The binder, a nanobody, covers a surface of loops and helices on a bacterial DUF3846 domain-containing protein, where exposed hydrophobic side chains lie beside charged ones.

Target sequence: MTTAIKITPAGEIDTIRIDELPDYQREIGGWVAELRLTNGHALLVDEEAGLKVTEPNLLASLYLTEHGRSALLFSTALIVGLHPRTGEWIDVAPDVDEQLRAIAAQI

Starting nanobody sequence: EVQLVESGGGLVQPGGSLTLSCAASGFTFKPDFMAWYRQAPGKKRELVAYISLDGSPTYMKSVKGRFTISRDNAKNSVYLQMNSLRAEDTAVYYCAAFNGRRNLEYWGQGTLVTVSS

Modelled complex:
């Protein structure tokens, strides 16, 4: 059971609990791609989102800019923690929700 | 090969206006989104505005009401009309294009805008 944060293109921020890969795929709506961030976290996105969805996920894109590189992301995204040794998906850190809400306030 | 070329940068006084242009070439299909980013000295490259293929624009709060993004799909060009310029708008402005995959992105070389008395 891993705690993740779900970010939708509509700007919704939800804390969710996920057990297994099919659950991640269901929340994202497709094949999961991992974008590693500089803050010990990763964004999980639909590998083929641009083929399916025409609306950018602005909040996720801005989070990527803050903790990675500038790019537009599409569709629903998840944030998970990364185990520093194994690279496993682990619980998202407690402060990520506050960081996201601060970024959202600037939109 | 895909190329994005920005033009129109320069020195302008506060309160002034400037139009940036970005000409895209080498695409086999039109990008779903075109965007303007900017990078001030010592800061991260930040999104300014983007525009979808159908012409729907989105603006960051810092420029909304002052900047207008537009695109001409027949010319494969995107524009940024910048009005009421402020010193904090000083930056290198980059044109970007995104086709439907998140790892397919293209960037221009940038054009410098300096807002100073």
């Amino acid at each position: 059971m891993t705690t993740a944060i779900k970010i939708t293109p509509a700007g919704e921020i939800d804390t969710i609990r996920i057990d297994e890969l099919p659950d991640y795929q269901r929340e994202i709506g497709g094949w999961v791609a991992e974008l590693r961030l500089t803050n010990g976290h990763a964004l999980l996105v639909d590998e083929e989102a641009g083929l399916k969805v025409t609306e950018p996920n602005l909040l996720a894109s801005l989070y990527l800019t803050e903790h990675g590189r500038s790019a537009l992301l599409f569709s629903t995204a998840l944030i998970v923690g990364l185990h520093p040794r194994t690279g496993e998906w682990i619980d998202v850190a407690p402060d990520v929700d506050e960081q996201l809400r601060a970024i959202a306030a600037q939109i | 090969e895909v190329q994005l070329v920005e033009s129109g940068g320069g020195l302008v006084q506060p309160g002034g206006s400037l139009t940036l242009s970005c000409a895209a070439s080498g695409f086999t299909f039109k990008p779903d989104f075109m965007a303007w980013y900017r990078q001030a000295p010592g800061k991260k490259r930040e999104l300014v505005a983007y525009i979808s293929l159908d012409g729907s624009p989105t603006y960051m709060k810092s420029v909304k009401g002052r900047f207008t993004i537009s695109r001409d799909n027949a010319k494969n060009s995107v524009y940024l009309q910048m009005n009421s310029l402020r010193a904090e708008d000083t930056a290198v402005y980059y044109c970007a294009a995104f086709n439907g995959r998140r790892n397919l992105e293209y960037w221009g070389q940038g054009t410098l805008v300096t807002v100073s008395s």

Residues are numbered sequentially along each chain, not by an antibody scheme. At the start, the binder's F33, Y50 and F98 together cover target P56, A71, L72 and F74. Binder M60 rests on target L58 and L62, while binder K44 and E105 form salt bridges with target E66 and R69, respectively. The structures and binding effects described here may be plausible, but all are computed and none is measured.

Each candidate is built on, and compared with, the best design so far, called the working design.

## Tyrosine at 105

What happens when E105→Y replaces an acid in CDR3 with an aromatic ring?

The edit is predicted to be harmful. The glutamate pairs with target R69, whereas the tyrosine candidate cannot be placed reliably on the target. Losing the charge is a plausible cause, though there are no new contacts to inspect. The starting sequence remains the working design.

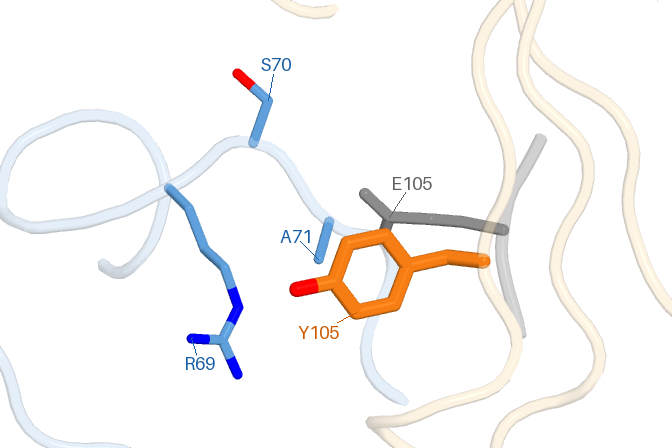
E105→Y near target R69, S70 and A71, with the old side chain in gray, the new one in orange and target residues in blue. In every panel, a dashed line is a polar contact in that particular model; some don't hold up in repeat predictions, and the text doesn't count them.

## Isoleucine at 102

How does R102→I, which trades a long, charged CDR3 side chain for a branched hydrocarbon, affect the design?

The modelled interaction gets much stronger. Arginine has no lasting partner, but isoleucine settles against target L35 and V45, and binder N103 gains a hydrogen bond to target R69. The edit probably covers a hydrophobic patch and may also relieve repulsion from R69. It is carried forward.

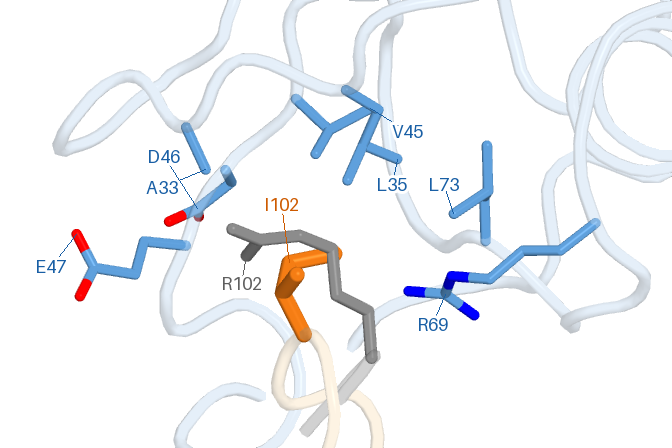
R102→I among target residues including L35, V45, E47 and R69.

## Leucine at 100

G100→L gives a CDR3 glycine a bulky side chain. What follows?

This candidate comes out far behind in the prediction. Glycine makes a backbone-to-backbone hydrogen bond with target G50; with leucine, no dependable binding arrangement emerges. Such a close approach between backbones may leave little room for a side chain. Glycine stays.

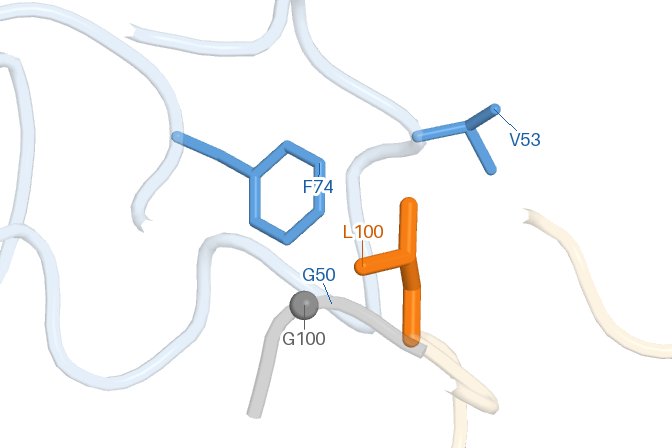
G100→L beside target G50, V53 and F74.

## Aspartate at 31

What is the effect of exchanging a rigid CDR1 proline for an acid, P31→D?

The edit is predicted to be helpful and joins the working design. Neither residue keeps in contact with the target, so direct contacts do not explain the result. Elsewhere, binder G100 gains a hydrogen bond between its backbone and that of target A49, which suggests an indirect effect on how the loops sit.

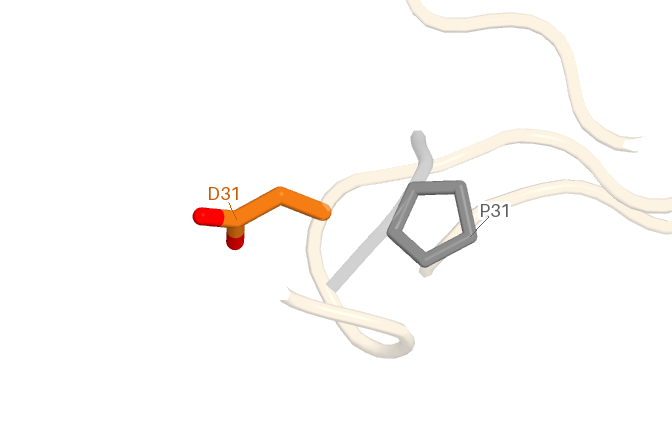
P31→D, with no target residue close enough to be drawn.

## Lysine at 56, aspartate at 103

How does a candidate fare with both S56→K in CDR2 and N103→D in CDR3?

It comes out ahead in the prediction, and both edits are kept. Position 56 has no regular target contact before or after. At 103, the hydrogen bond to target R69 becomes a salt bridge, since aspartate adds a negative charge with little change in shape. That is the likelier source of the gain, but neither edit is tested alone.

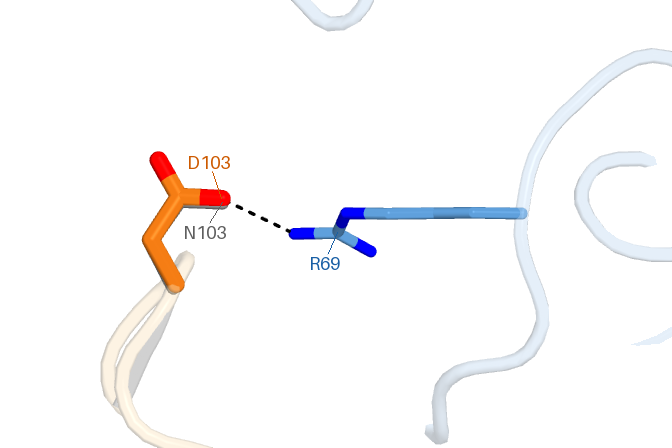
N103→D next to target R69.

## Proline at 100

What does G100→P do by putting a constrained ring into CDR3?

The modelled interaction gets weaker, and the edit is dropped. In the current working design, glycine only brushes target residues 47 to 50 and F74. Proline lies against target G50 and F74 and makes a backbone hydrogen bond with G50.

However, binder F33 loses target T54, and binder I102 loses both target L35 and a backbone hydrogen bond to target E47. The local gains seem to come at the cost of displacing other residues.

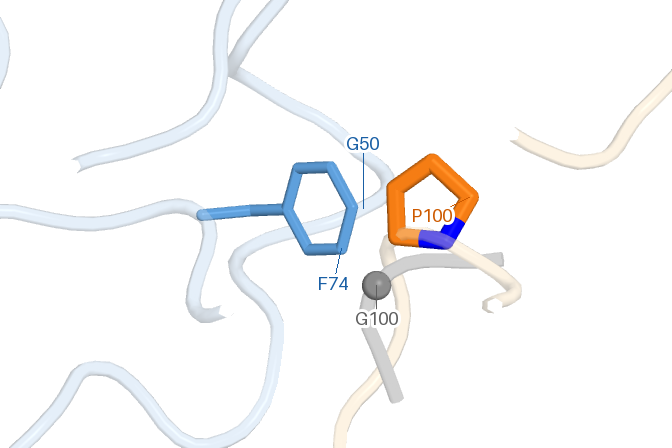
G100→P beside target G50 and F74.

## Valine at 98, glutamine at 105

Suppose CDR3 takes F98→V and E105→Q together. Where does the candidate rank?

It falls behind in the prediction, so neither edit is kept. Valine still meets target L72 and F74 but misses A71, which phenylalanine reaches. Glutamine gives up the salt bridge to target R69, instead touching A71 and hydrogen bonding to the L72 backbone. The lost ring, the lost charge or both could be responsible.

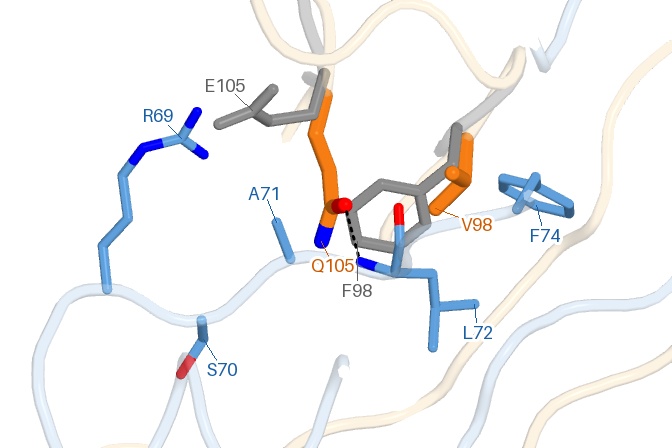
F98→V and E105→Q with target R69, S70, A71, L72 and F74.

## Tyrosine at 98, threonine at 103

F98→Y and D103→T each bring a hydroxyl group into CDR3. What is their joint effect?

The pair is predicted to be very harmful and is set aside. Tyrosine retains the contacts with target A71, L72 and F74, while threonine loses the salt bridge to target R69 and finds no lasting replacement. The backbone of binder I102 also switches its hydrogen bond from target E47 to R69. Removing the charge may be costly, as may placing a hydroxyl among hydrophobic groups; this candidate cannot separate the two.

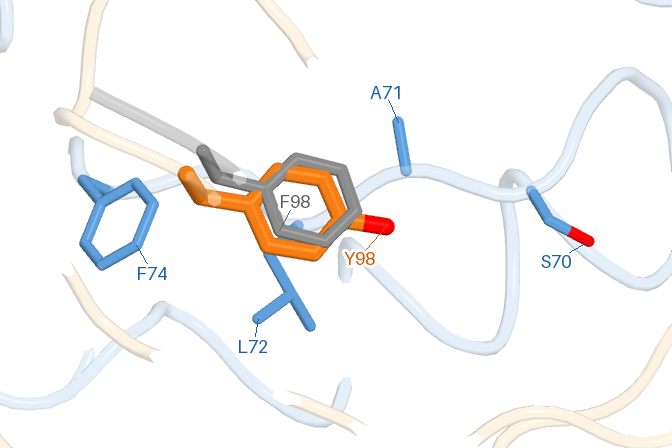
F98→Y against target S70, A71, L72 and F74.

## Tryptophan at 98

What does a larger aromatic side chain, F98→W, do on its own?

It makes the modelled interaction much weaker. Tryptophan keeps target A71 and L72 but loses F74, and binder Y50 shifts from target L72 to L58. A backbone hydrogen bond gained between binder G100 and target G50 does not compensate. The larger ring probably disturbs the fit around L72, and phenylalanine stays.

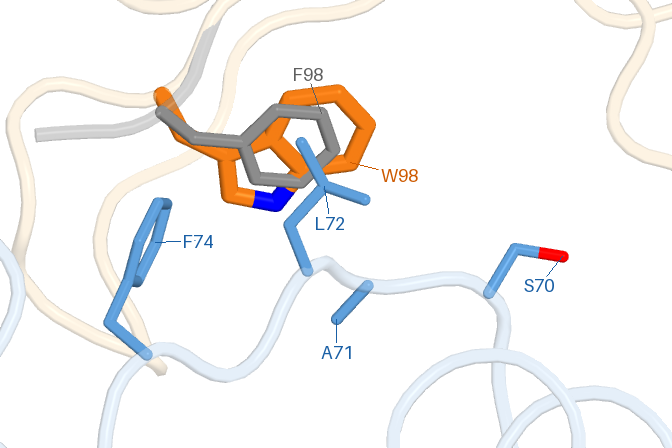
F98→W near target S70, A71, L72 and F74.

## Aspartate at 105

E105→D shortens a CDR3 acid by one carbon. Does that matter?

The edit is predicted to be harmless, with no clear gain either, so the working design keeps glutamate. The salt bridge to target R69 gives way to glancing contact with R69 and S70. A nearby negative charge may be enough here, particularly now that binder D103 is available to pair with the same arginine.

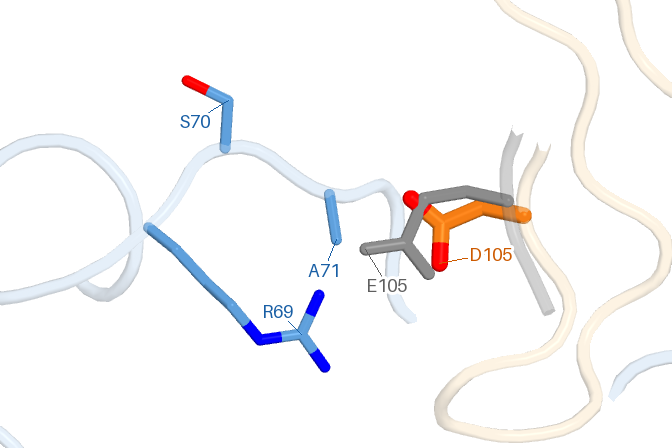
E105→D beside target R69, S70 and A71.

## Alanine at 50, leucine at 103

What comes of combining Y50→A in CDR2 with D103→L in CDR3?

The prediction puts this candidate far behind. Tyrosine covers target P56 and L72, whereas alanine scarcely reaches L72. Leucine lies against target L35 and R69 but cannot form aspartate's salt bridge.

Elsewhere, binder L47 loses target L62, while binder F33, D54 and K61 pick up target E55, T54 and I107, respectively. These scattered contacts apparently cannot replace what is lost, though each edit's share is unknown. Neither is retained.

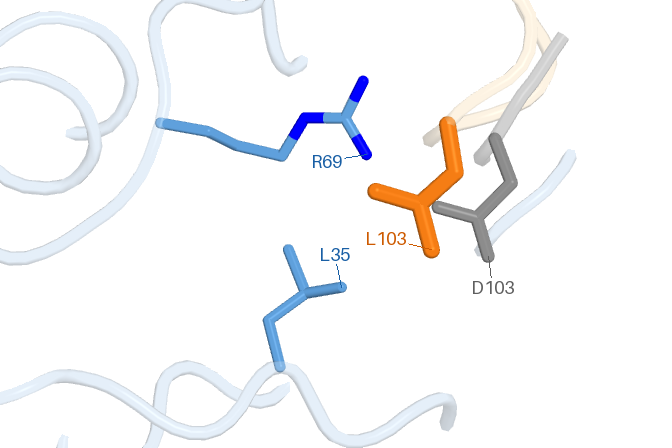
D103→L with target L35 and R69.

## Isoleucine at 98

With F98→I, the CDR3 position stays hydrophobic but is no longer aromatic. How does it compare?

The modelled interaction becomes much weaker, and the edit is discarded. Like valine, isoleucine touches target L72 and F74 but not A71. The backbone hydrogen bond of binder I102 also moves from target E47 to R69. A flat ring seems to span this patch better than a branched chain does. The contacts do not settle why the earlier valine candidate suffers less.

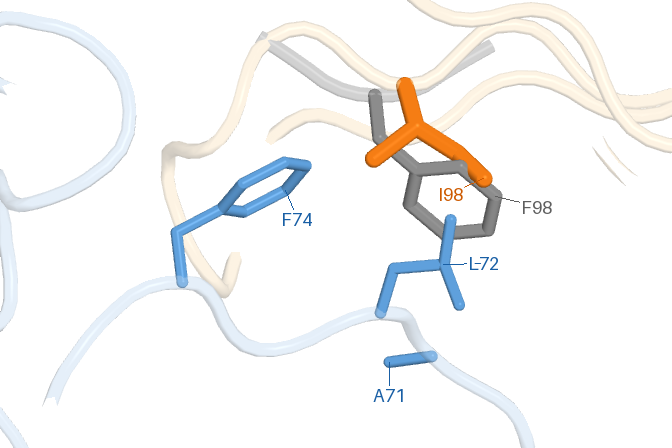
F98→I against target A71, L72 and F74.

## Methionine at 100

How does the flexible, unbranched side chain of G100→M fare in CDR3?

It is predicted to be harmful. Methionine turns glycine's light touch on target F74 into a full contact, but binder F33 loses target T54, binder I102 loses its hydrogen bond to target E47, and binder D103 loses its salt bridge to target R69. Together with leucine and proline, this suggests that the loop depends on glycine's small size or backbone freedom. G100 remains.

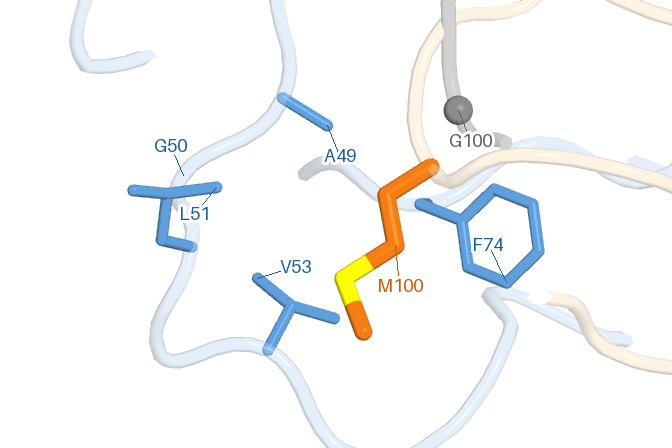
G100→M among target A49, G50, L51, V53 and F74.

## Valine at 102

What changes when I102→V trims one carbon from this CDR3 side chain?

The candidate comes out about level in the prediction, and isoleucine is retained. Valine contacts target A33 in place of L35 and V45, and binder F33 loses target T54. Both the packing against target E47 and the backbone hydrogen bond to it survive. The site appears to accept either branched hydrophobic residue.

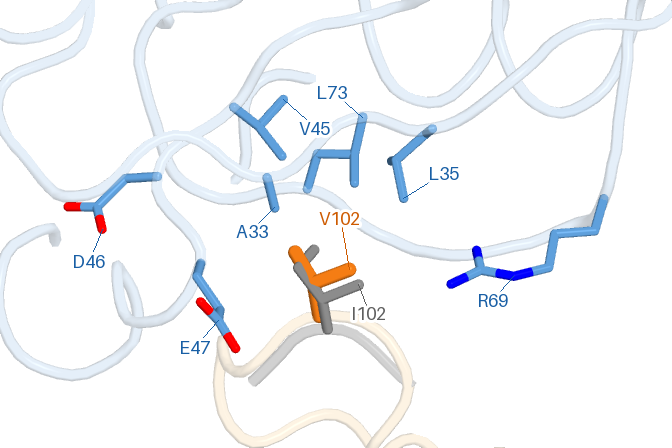
I102→V among target residues including A33, L35, V45 and E47.

## Glutamate at 33

F33→E replaces a CDR1 ring with an acid. What is the result?

The edit is predicted to be very harmful and is not kept. Phenylalanine rests on target T54, P56 and F74; glutamate lies against P56, L72 and F74, nonpolar neighbours that probably suit its charge poorly. Binder Y50 also moves from target L72 to L58, and binder I102 loses its hydrogen bond to target E47. New contacts from binder M60 and K61 to target Q106 do not make up the difference.

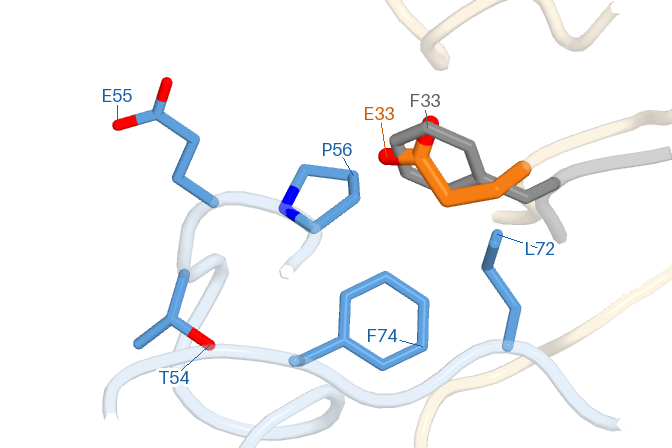
F33→E near target T54, E55, P56, L72 and F74.

## Arginine at 50, threonine at 102

How does the design respond when Y50→R and I102→T make both CDR2 and CDR3 more polar?

The modelled interaction gets far weaker, and both edits are dropped. In the working design, Y50 covers target P56 and L72, while I102 meets target L35, V45 and E47. The candidate has no trustworthy bound structure to compare. Either edit could spoil a hydrophobic contact, but the loss cannot be assigned to one.

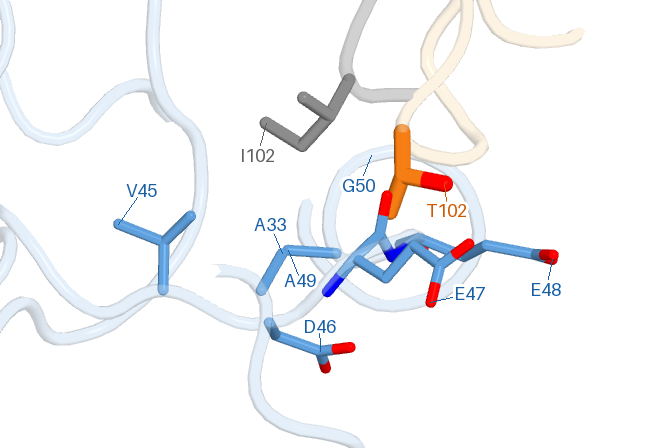
I102→T, laid onto the working design's pose, near target residues including A33, V45 and E47.

## Arginine at 50, methionine at 99

What if Y50→R is paired instead with N99→M in CDR3?

This candidate lands far behind in the prediction, leaving the working design unchanged. It replaces the ring on target P56 and L72 along with an asparagine that only grazes target G50 and L51, and its own placement is uncertain. Suspicion falls on the arginine shared with the previous candidate, although that edit is never isolated.

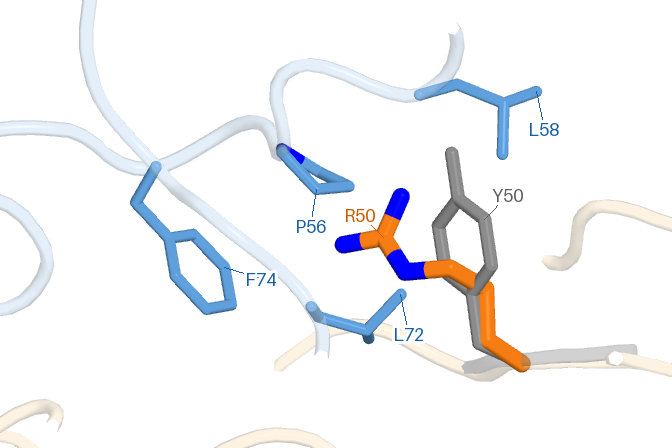
Y50→R, laid onto the working design's pose, near target P56, L58, L72 and F74.

## Proline at 105

What happens when E105→P removes a charge and stiffens the end of CDR3?

The edit is predicted to be harmful, so glutamate stays. Proline merely skims target S70 and A71, and the salt bridges to target R69 disappear from both this position and binder D103. Loss of charge fits the other results at 105, where only aspartate is tolerated, and a change in loop shape may add to the cost.

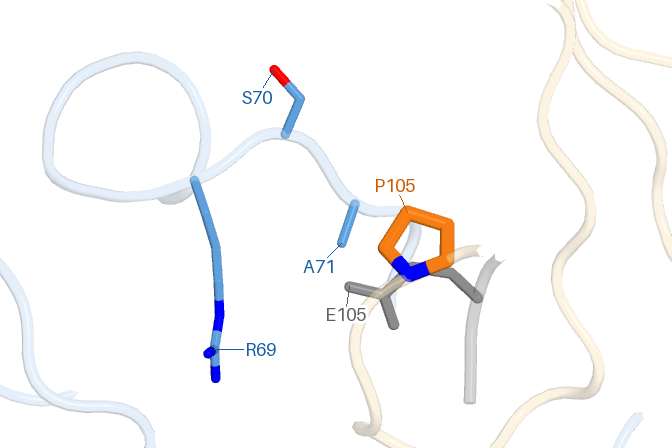
E105→P beside target R69, S70 and A71.

## What this target wants from a binder

The best design overall carries P31→D, S56→K, R102→I and N103→D. It comes out far ahead of the start in the prediction, with a confidently modelled interface.

Final sequence: EVQLVESGGGLVQPGGSLTLSCAASGFTFKDDFMAWYRQAPGKKRELVAYISLDGKPTYMKSVKGRFTISRDNAKNSVYLQMNSLRAEDTAVYYCAAFNGRIDLEYWGQGTLVTVSS

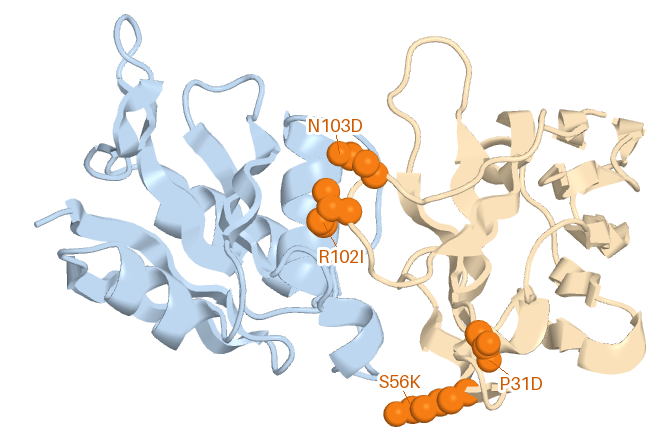
The whole final complex, with the target in pale blue, the binder in pale orange and the side chains that differ from the start as orange spheres.

The predictions favor an aromatic core of binder F33, Y50 and F98 over target P56, L72 and F74. Phenylalanine is preferred at 98, while the case for Y50 rests on paired edits. Around this core, binder framework residues Y37, K44, L47, M60, K61 and W107 supply contacts whose importance is untested.

In CDR3, the predictions favor glycine at 100, isoleucine or valine at 102, and acids at 103 and 105 near target R69, though 103 is only ever edited in pairs. Binder D31 appears to help indirectly, and the separate contribution of K56 is unknown.

They weigh against an acid at 33, alanine or arginine at 50, a larger ring or branched chain at 98, a side chain at 100, arginine at 102, and the removal of negative charge near target R69.